User: The target is a transcriptional regulator from Ponticaulis, possibly just one domain of it: MTSVDKYTIELEKTLKGFSALAQDTRLRTFCLLMKAGPDGLPAGKIANTLDVTPNKLTAHLNVLTDADLLNVERQGRNMIYSVNRDEIATLMRRFTENCCEGAPECAGELVSEA

The starting minibinder is: MARRLRRRYRRLFRFARKMMRILARIFRSGGEVSPAEREALRELFEELARDPELQREMREVAPVEDFPASEGEAFADRMLAELQ

Structure prediction before any mutation:
Amino acid sequence: MTSVDKYTIELEKTLKGFSALAQDTRLRTFCLLMKAGPDGLPAGKIANTLDVTPNKLTAHLNVLTDADLLNVERQGRNMIYSVNRDEIATLMRRFTENCCEGAPECAGELVSEA
Amino acid sequence: MARRLRRRYRRLFRFARKMMRILARIFRSGGEVSPAEREALRELFEELARDPELQREMREVAPVEDFPASEGEAFADRMLAELQ
Repeated sequence: MTSVDKYTIELEKTLKGFSALAQDTRLRTFCLLMKAGPDGLPAGKIANTLDVTPNKLTAHLNVLTDADLLNVERQGRNMIYSVNRDEIATLMRRFTENCCEGAPECAGELVSEA
Repeated sequence: MARRLRRRYRRLFRFARKMMRILARIFRSGGEVSPAEREALRELFEELARDPELQREMREVAPVEDFPASEGEAFADRMLAELQ
């Protein structure tokens, strides 16, 4: 009972991650940070690039970070955000293994029947 | 296995699978969003905006939701414009 519940909780956490990306600003932030690479970007640069107020962006960054999609690291006086690439790959693999019968990535495997 | 969870969140699992397919391609490209991926994202967000049951399932697993149904088409248009 409890061990199955642990596994269910892990999968719910993964669904939380995908739900966190189901918002305009959050998805744009995620894609921008993927393009920026492992070095990431400071919040001010993200805000300017996406034309979003700093306060609104901060709330979105917190949602993404709480979902394990981003890392944040202090670099001097700036907080630098980057995609949590290893954790993203792990979460996607975990979701795929539970929902796509062991396909390493769920995208396109069986759905791309053409 | 998570069969009870899949049954309870059936729409969310379908949505997540579609999003994962798109994101995996974007992730492998280093963050580049092709025209085909942009179109797929637009369709996915339109599906989300038009599906109150999906929105309710999302709110149960991620309580910070901001999906007003009346903004669905505007949301899709913003995604297209912003990713150009």

Where do they meet?

Advisor: The binder's second helix lies along target Leu15, Phe18, Ala22, Met92 and Phe95, while its later helices and loops reach toward target Ser19, Asp24, Arg26 and Arg28. All structures and binding changes here come from computation, not measurement. Each variant is compared with the reference, the best design up to that point.

User: Rate A62L as positive, negative or null for affinity.

Advisor: Positive, the prediction says. Ala62, in a binder loop, only grazes target Lys16 and Ser19. Leucine rests against both and also reaches Ala20 and Val63, probably filling space that a methyl group leaves empty. This variant becomes the reference.

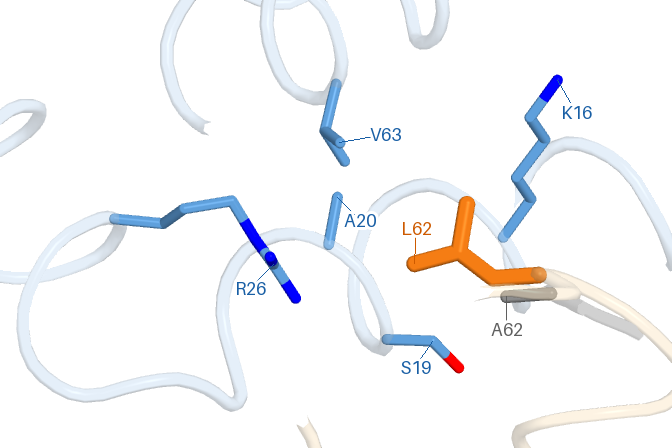
A62L near target Lys16, Ser19, Ala20 and Val63, with the old side chain gray, the new one orange and target residues blue. These views use one predicted model apiece and draw its polar contacts as dashes; only those that persist from model to model count as bonds in the text.

User: Should F45N be avoided?

Advisor: Yes, predicted binding drops sharply. Phe45, in the binder's third helix, covers target Ala22, Gln23 and Leu27. The small, polar asparagine keeps no lasting contact, so the ring's broad nonpolar surface seems important.

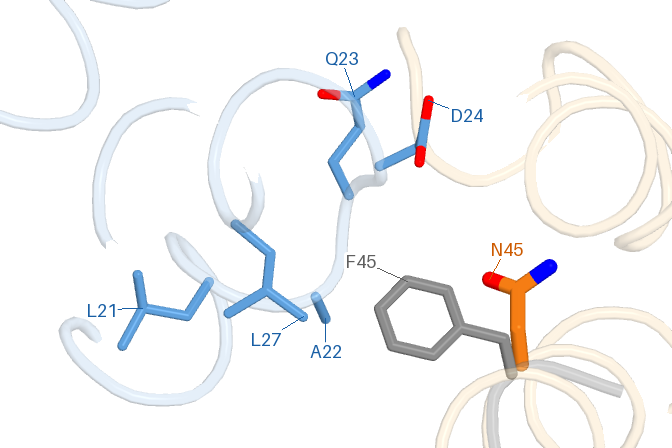
F45N with target Ala22, Gln23 and Leu27.

User: Does the A16W variant bind more or less avidly than the reference?

Advisor: Much less avidly, in the model. Ala16, in the binder's second helix, fits against target Phe18 and Phe95. Tryptophan adds Ser19 and Ala22, but binder Met19 loses target Phe18 and Leu21. The bulky ring probably crowds a snug spot.

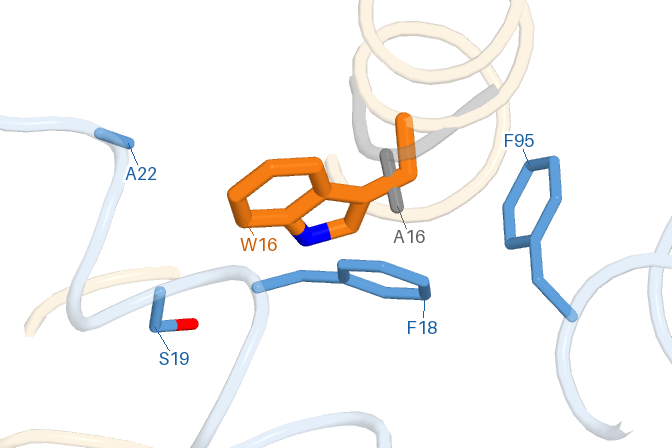
A16W among target Phe18, Ser19, Ala22 and Phe95.

User: Say we engineer in L62S/P68A. Gain, loss or no real change?

Advisor: A predicted loss. Serine gives up the packing of binder Leu62 and just brushes target Ser19. Binder loop position 68 has no steady contact either way, so the shorter side chain at 62 is the likelier cause, though removing proline could alter the loop.

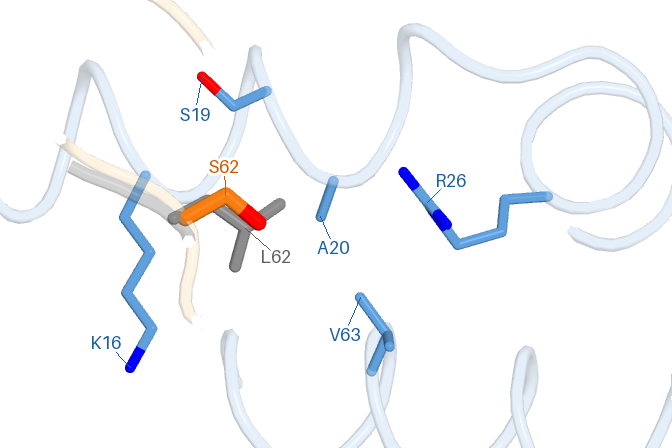
L62S with target Lys16, Ser19, Ala20 and Val63.

User: How would you rate M19Q for affinity?

Advisor: Positive, most likely. Met19, in the binder's second helix, lies against target Phe18, Leu21 and Ala22. Glutamine still touches Phe18 and hydrogen-bonds to the backbone of both Phe18 and Leu21. Its amide apparently satisfies polar groups that methionine can only cover. The mutation joins A62L in the reference.

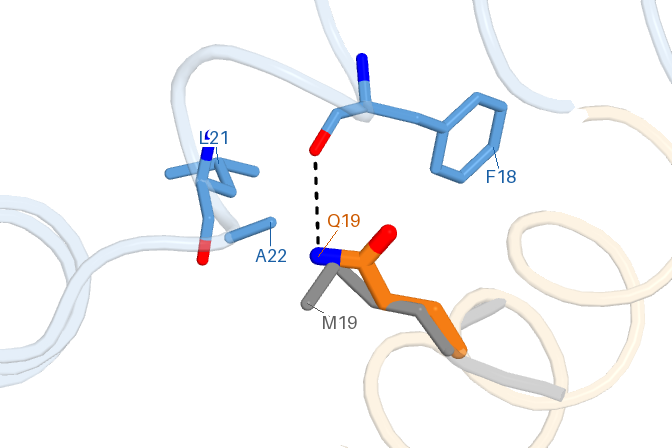
M19Q beside target Phe18, Leu21 and Ala22.

User: Is A36E one to avoid?

Advisor: Not necessarily; it's predicted to be neutral. Position 36, in the binder's third helix, holds no target contact as alanine or glutamate, so the charge has no evident partner. The reference stays.

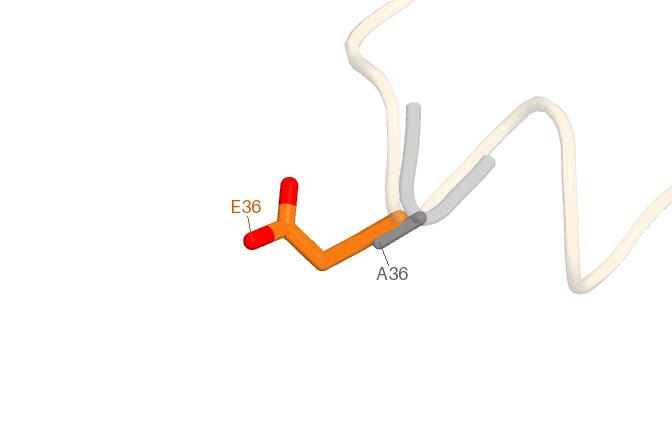
A36E, with no target residue near enough to draw.

User: Would F67D/E82D bind more or less avidly?

Advisor: More avidly, by prediction. In the binder's last helix, Asp82 keeps glutamate's salt bridge to target Arg28 and picks up Leu50, while binder Phe75 also settles against Arg28. Binder loop position 67 stays off the target. The shorter acid may fit more closely, but neither mutation can be credited alone. Both enter the reference.

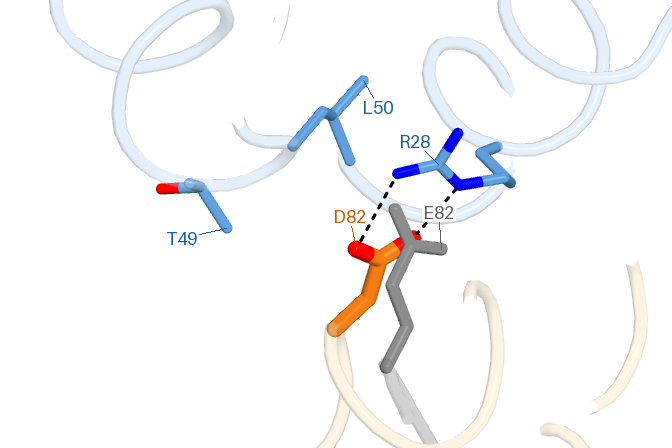
E82D with target Arg28, Thr49 and Leu50.

User: Suppose we add M20F. Gain, loss or no real change?

Advisor: No real change is expected. At position 20 in the binder's second helix, both side chains meet target Phe18, Met92, Phe95 and Leu110. This greasy patch seems to accept either, and the reference keeps methionine.

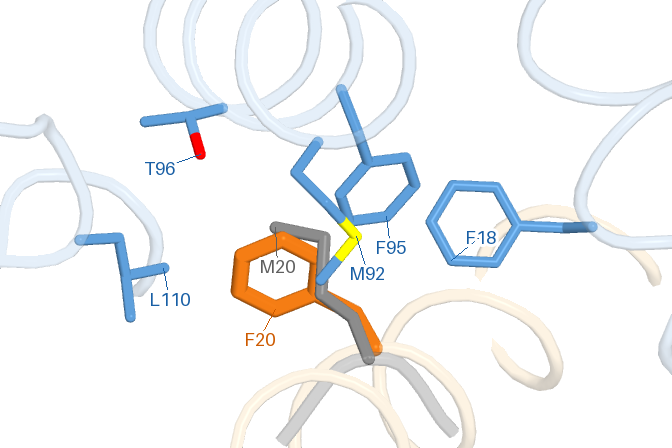
M20F against target Phe18, Met92, Phe95 and Leu110.

User: Rate R25Q/D66A for affinity.

Advisor: Negative, most likely. Binder Arg25 loses its contact with target Glu113, and binder loop residue Asp66 loses its salt bridge to target Arg26. Each mutation removes a charge facing an opposite one, so either could be responsible.

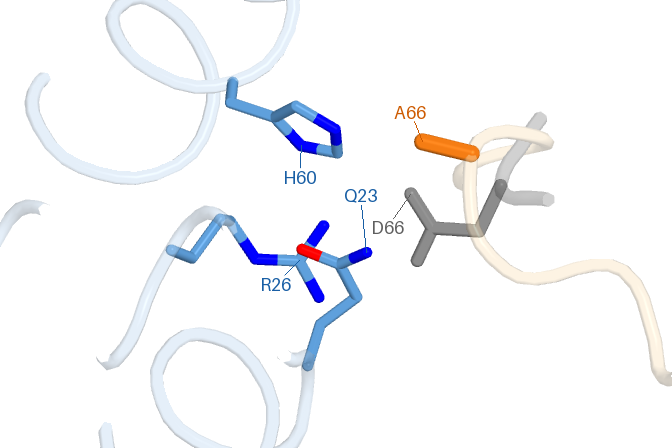
D66A near target Gln23, Arg26 and His60.

User: Should F13H/I26V be avoided?

Advisor: Not necessarily; modelled binding is about level. Both sit in the binder's second helix. His13 gives up phenylalanine's contacts with target Leu11 and Leu15, keeps Phe95, and gains Cys99 and a hydrogen bond to Asn98, perhaps an even trade. Binder Ile26 only skims target Cys31 and Met34, so valine has little to lose. Neither is carried forward.

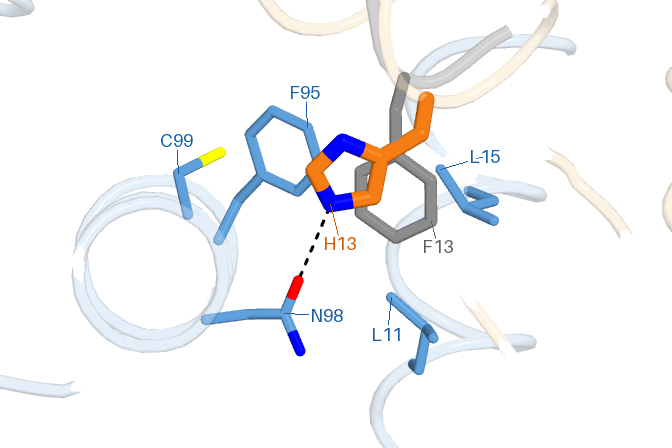
F13H with target Leu11, Leu15, Phe95, Asn98 and Cys99.

User: Is R28F/V64Q a more or less avid binder than the reference?

Advisor: Less avid, the model suggests. Binder position 28 loses a faint contact with target Glu113. In the binder loop, glutamine only grazes target Val63, where Val64 nestles, and binder Leu62 slips off target Ala20. Looser nonpolar packing is plausible, though the mutations aren't separated.

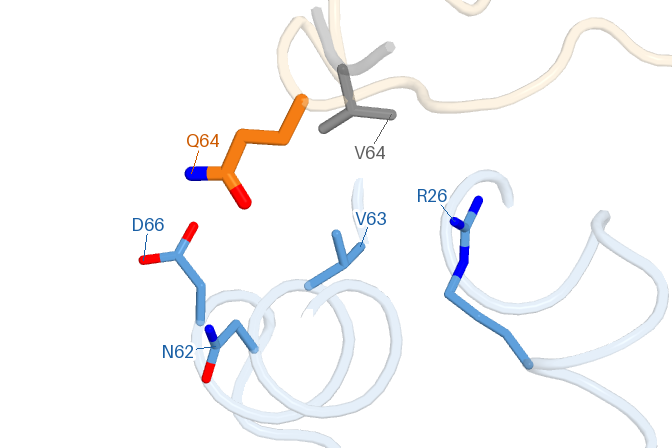
V64Q near target Val63 and Asp66.

User: Say we introduce L12D/F13L. Gain, loss or no real change?

Advisor: A large predicted loss, with no reliable bound arrangement to inspect. In the reference, binder Leu12 and Phe13 together cover target Leu11, Leu15 and Phe95. Since position 13 tolerates histidine in another variant, a charge beside Leu15 is the stronger suspect, but leucine at 13 may contribute.

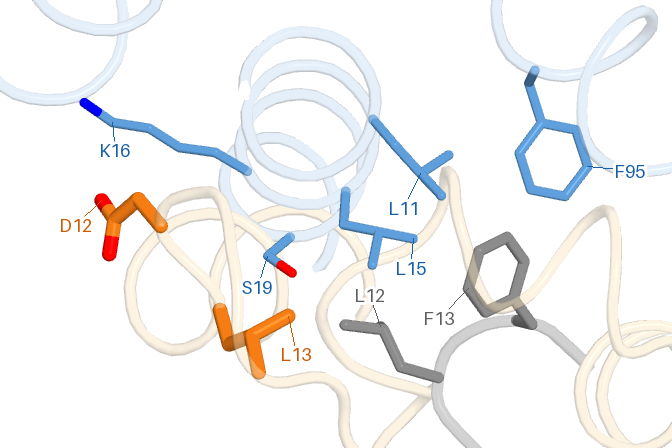
L12D/F13L laid onto the reference pose, with target Leu11, Leu15 and Phe95.

User: Is I26Y positive, negative or null for affinity?

Advisor: Strongly negative, as computed. Tyrosine presses on target Cys31, which binder Ile26 only skims along with Met34. The contacts don't explain so large a drop; with valine apparently tolerated, the ring may simply be too big.

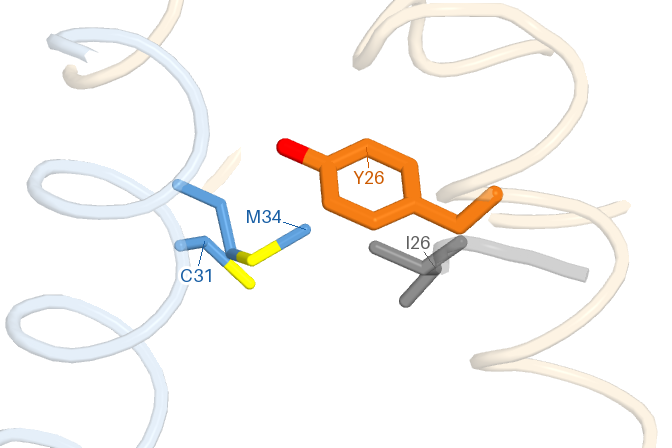
I26Y beside target Cys31 and Met34.

User: Should we steer clear of Y9Q/R21A?

Advisor: Yes, predicted binding falls. Tyr9, in a binder loop, leans on target Leu15, which glutamine hardly reaches. Alanine removes the salt bridge from binder Arg21 to target Glu109. Either the lost packing or the lost charge pair could account for it.

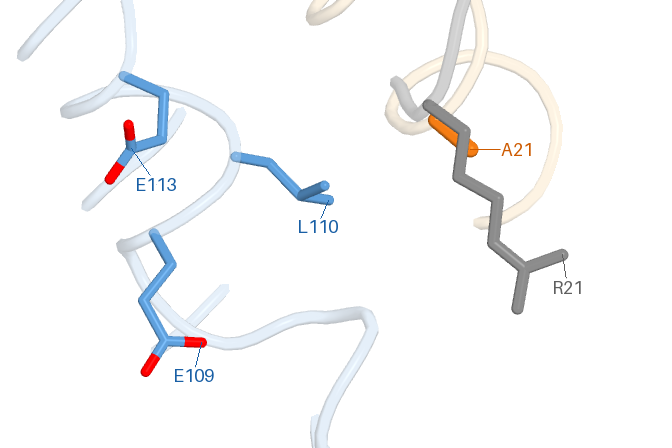
R21A with target Glu109, Leu110 and Glu113.

User: Does R6I/E32K bind more or less avidly?

Advisor: Less avidly, according to the prediction. Arg6, in the binder's first helix, hydrogen-bonds to the backbone of target Asn98 and pairs with Glu101. Isoleucine can do neither and merely brushes target Leu110. Binder Glu32 loses only a glancing contact with target Lys35, so position 6 probably matters more, though it isn't isolated.

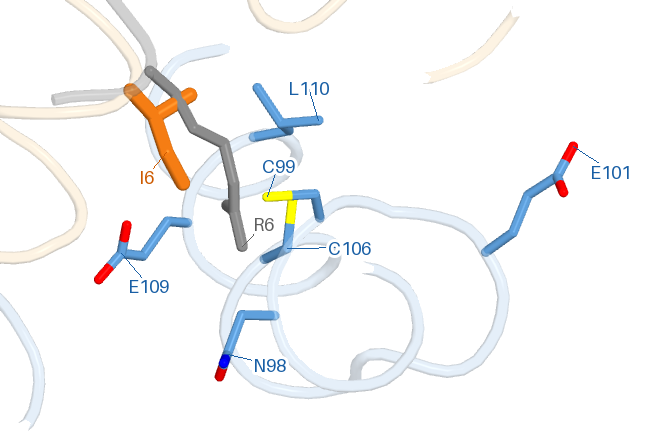
R6I near target Asn98, Glu101 and Leu110.

User: Suppose we make L62A. Gain, loss or no real change?

Advisor: A large loss in the model. Binder Ala62 leaves target Ala20 and Val63 and scarcely reaches Lys16 and Ser19. This reversal on its own supports the idea that leucine's nonpolar bulk fills a gap.

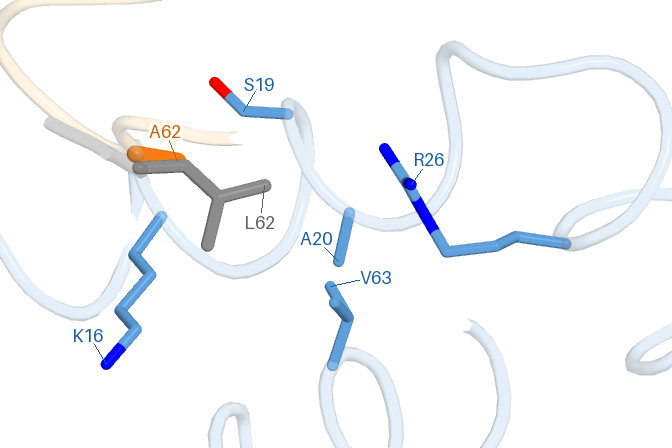
L62A with target Lys16, Ser19, Ala20 and Val63.

User: What's your affinity rating for A24R?

Advisor: Null, most likely. Ala24, in the binder's second helix, lightly touches target Met92 and Leu110. Arginine lies along Met92 and hydrogen-bonds to target Thr96, but restraining a flexible side chain may cancel that benefit. The reference stands.

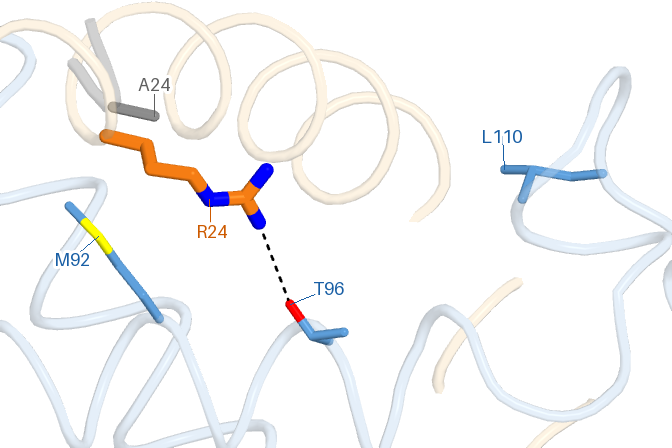
A24R with target Met92, Thr96 and Leu110.

User: Should F27Y be avoided?

Advisor: Not necessarily; it's computed to be neutral. Tyrosine keeps binder Phe27's contacts with target Met34, Ile88 and Met92, and adds a hydrogen bond to the backbone of target Arg85. That bond may only replace one with water. The reference keeps phenylalanine.

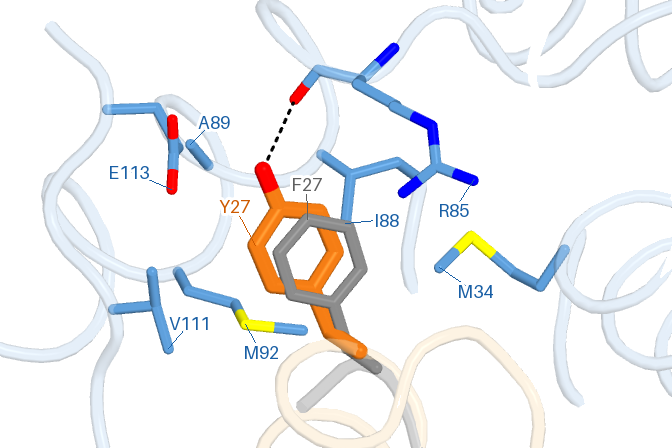
F27Y among target Met34, Arg85, Ile88 and Met92.

User: Would F15N bind more or less avidly than the reference?

Advisor: Far less avidly, by prediction, and the model finds no convincing placement. Binder Phe15 rests on target Ala22. That contact alone hardly explains the drop, so the ring may also brace the binder's own fold.

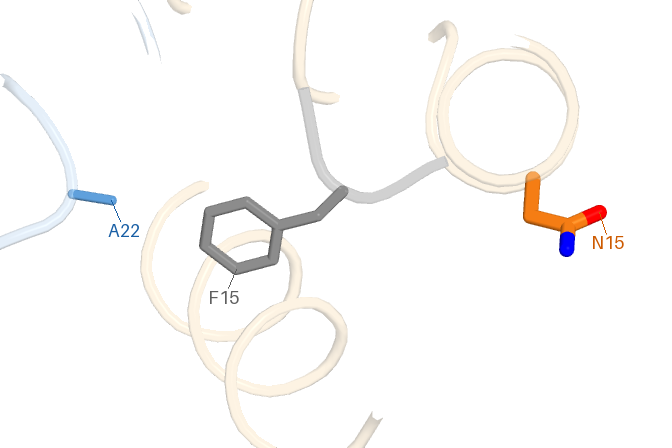
F15N laid onto the reference pose, beside target Ala22.

User: Which design comes out best overall?

Advisor: A62L/M19Q/F67D/E82D, which has a confidently modelled interface and is predicted to bind far better than the start: MARRLRRRYRRLFRFARKQMRILARIFRSGGEVSPAEREALRELFEELARDPELQREMREVLPVEDDPASEGEAFADRMLADLQ

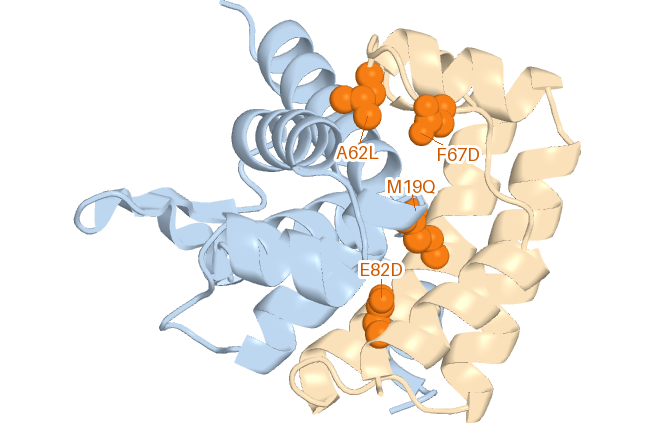
The final complex, with the target pale blue, the binder pale orange and side chains that differ from the start as orange spheres.

User: What does this target want from a binder?

Advisor: The predictions favor leucine at binder position 62 against target Ala20 and Val63, phenylalanines at 15 and 45 around target Ala22, and glutamine at 19 to hydrogen-bond with the target backbone. Beside target Phe18 and Phe95, they favor a small residue at binder position 16 and a large nonpolar one at 20.

Evidence from paired mutations, which is less certain, supports nonpolar packing from binder Tyr9, Leu12 and Val64. It also supports complementary charges: binder Arg6 and Arg21 facing target Glu101 and Glu109, and binder Asp66 and Asp82 facing target Arg26 and Arg28.

On the binder, avoid bulky rings at 16 and 26, small side chains at 62, asparagine at 15 or 45, and probably an acid at 12. Extra hydrogen bonds from 24 or 27 bring no predicted gain.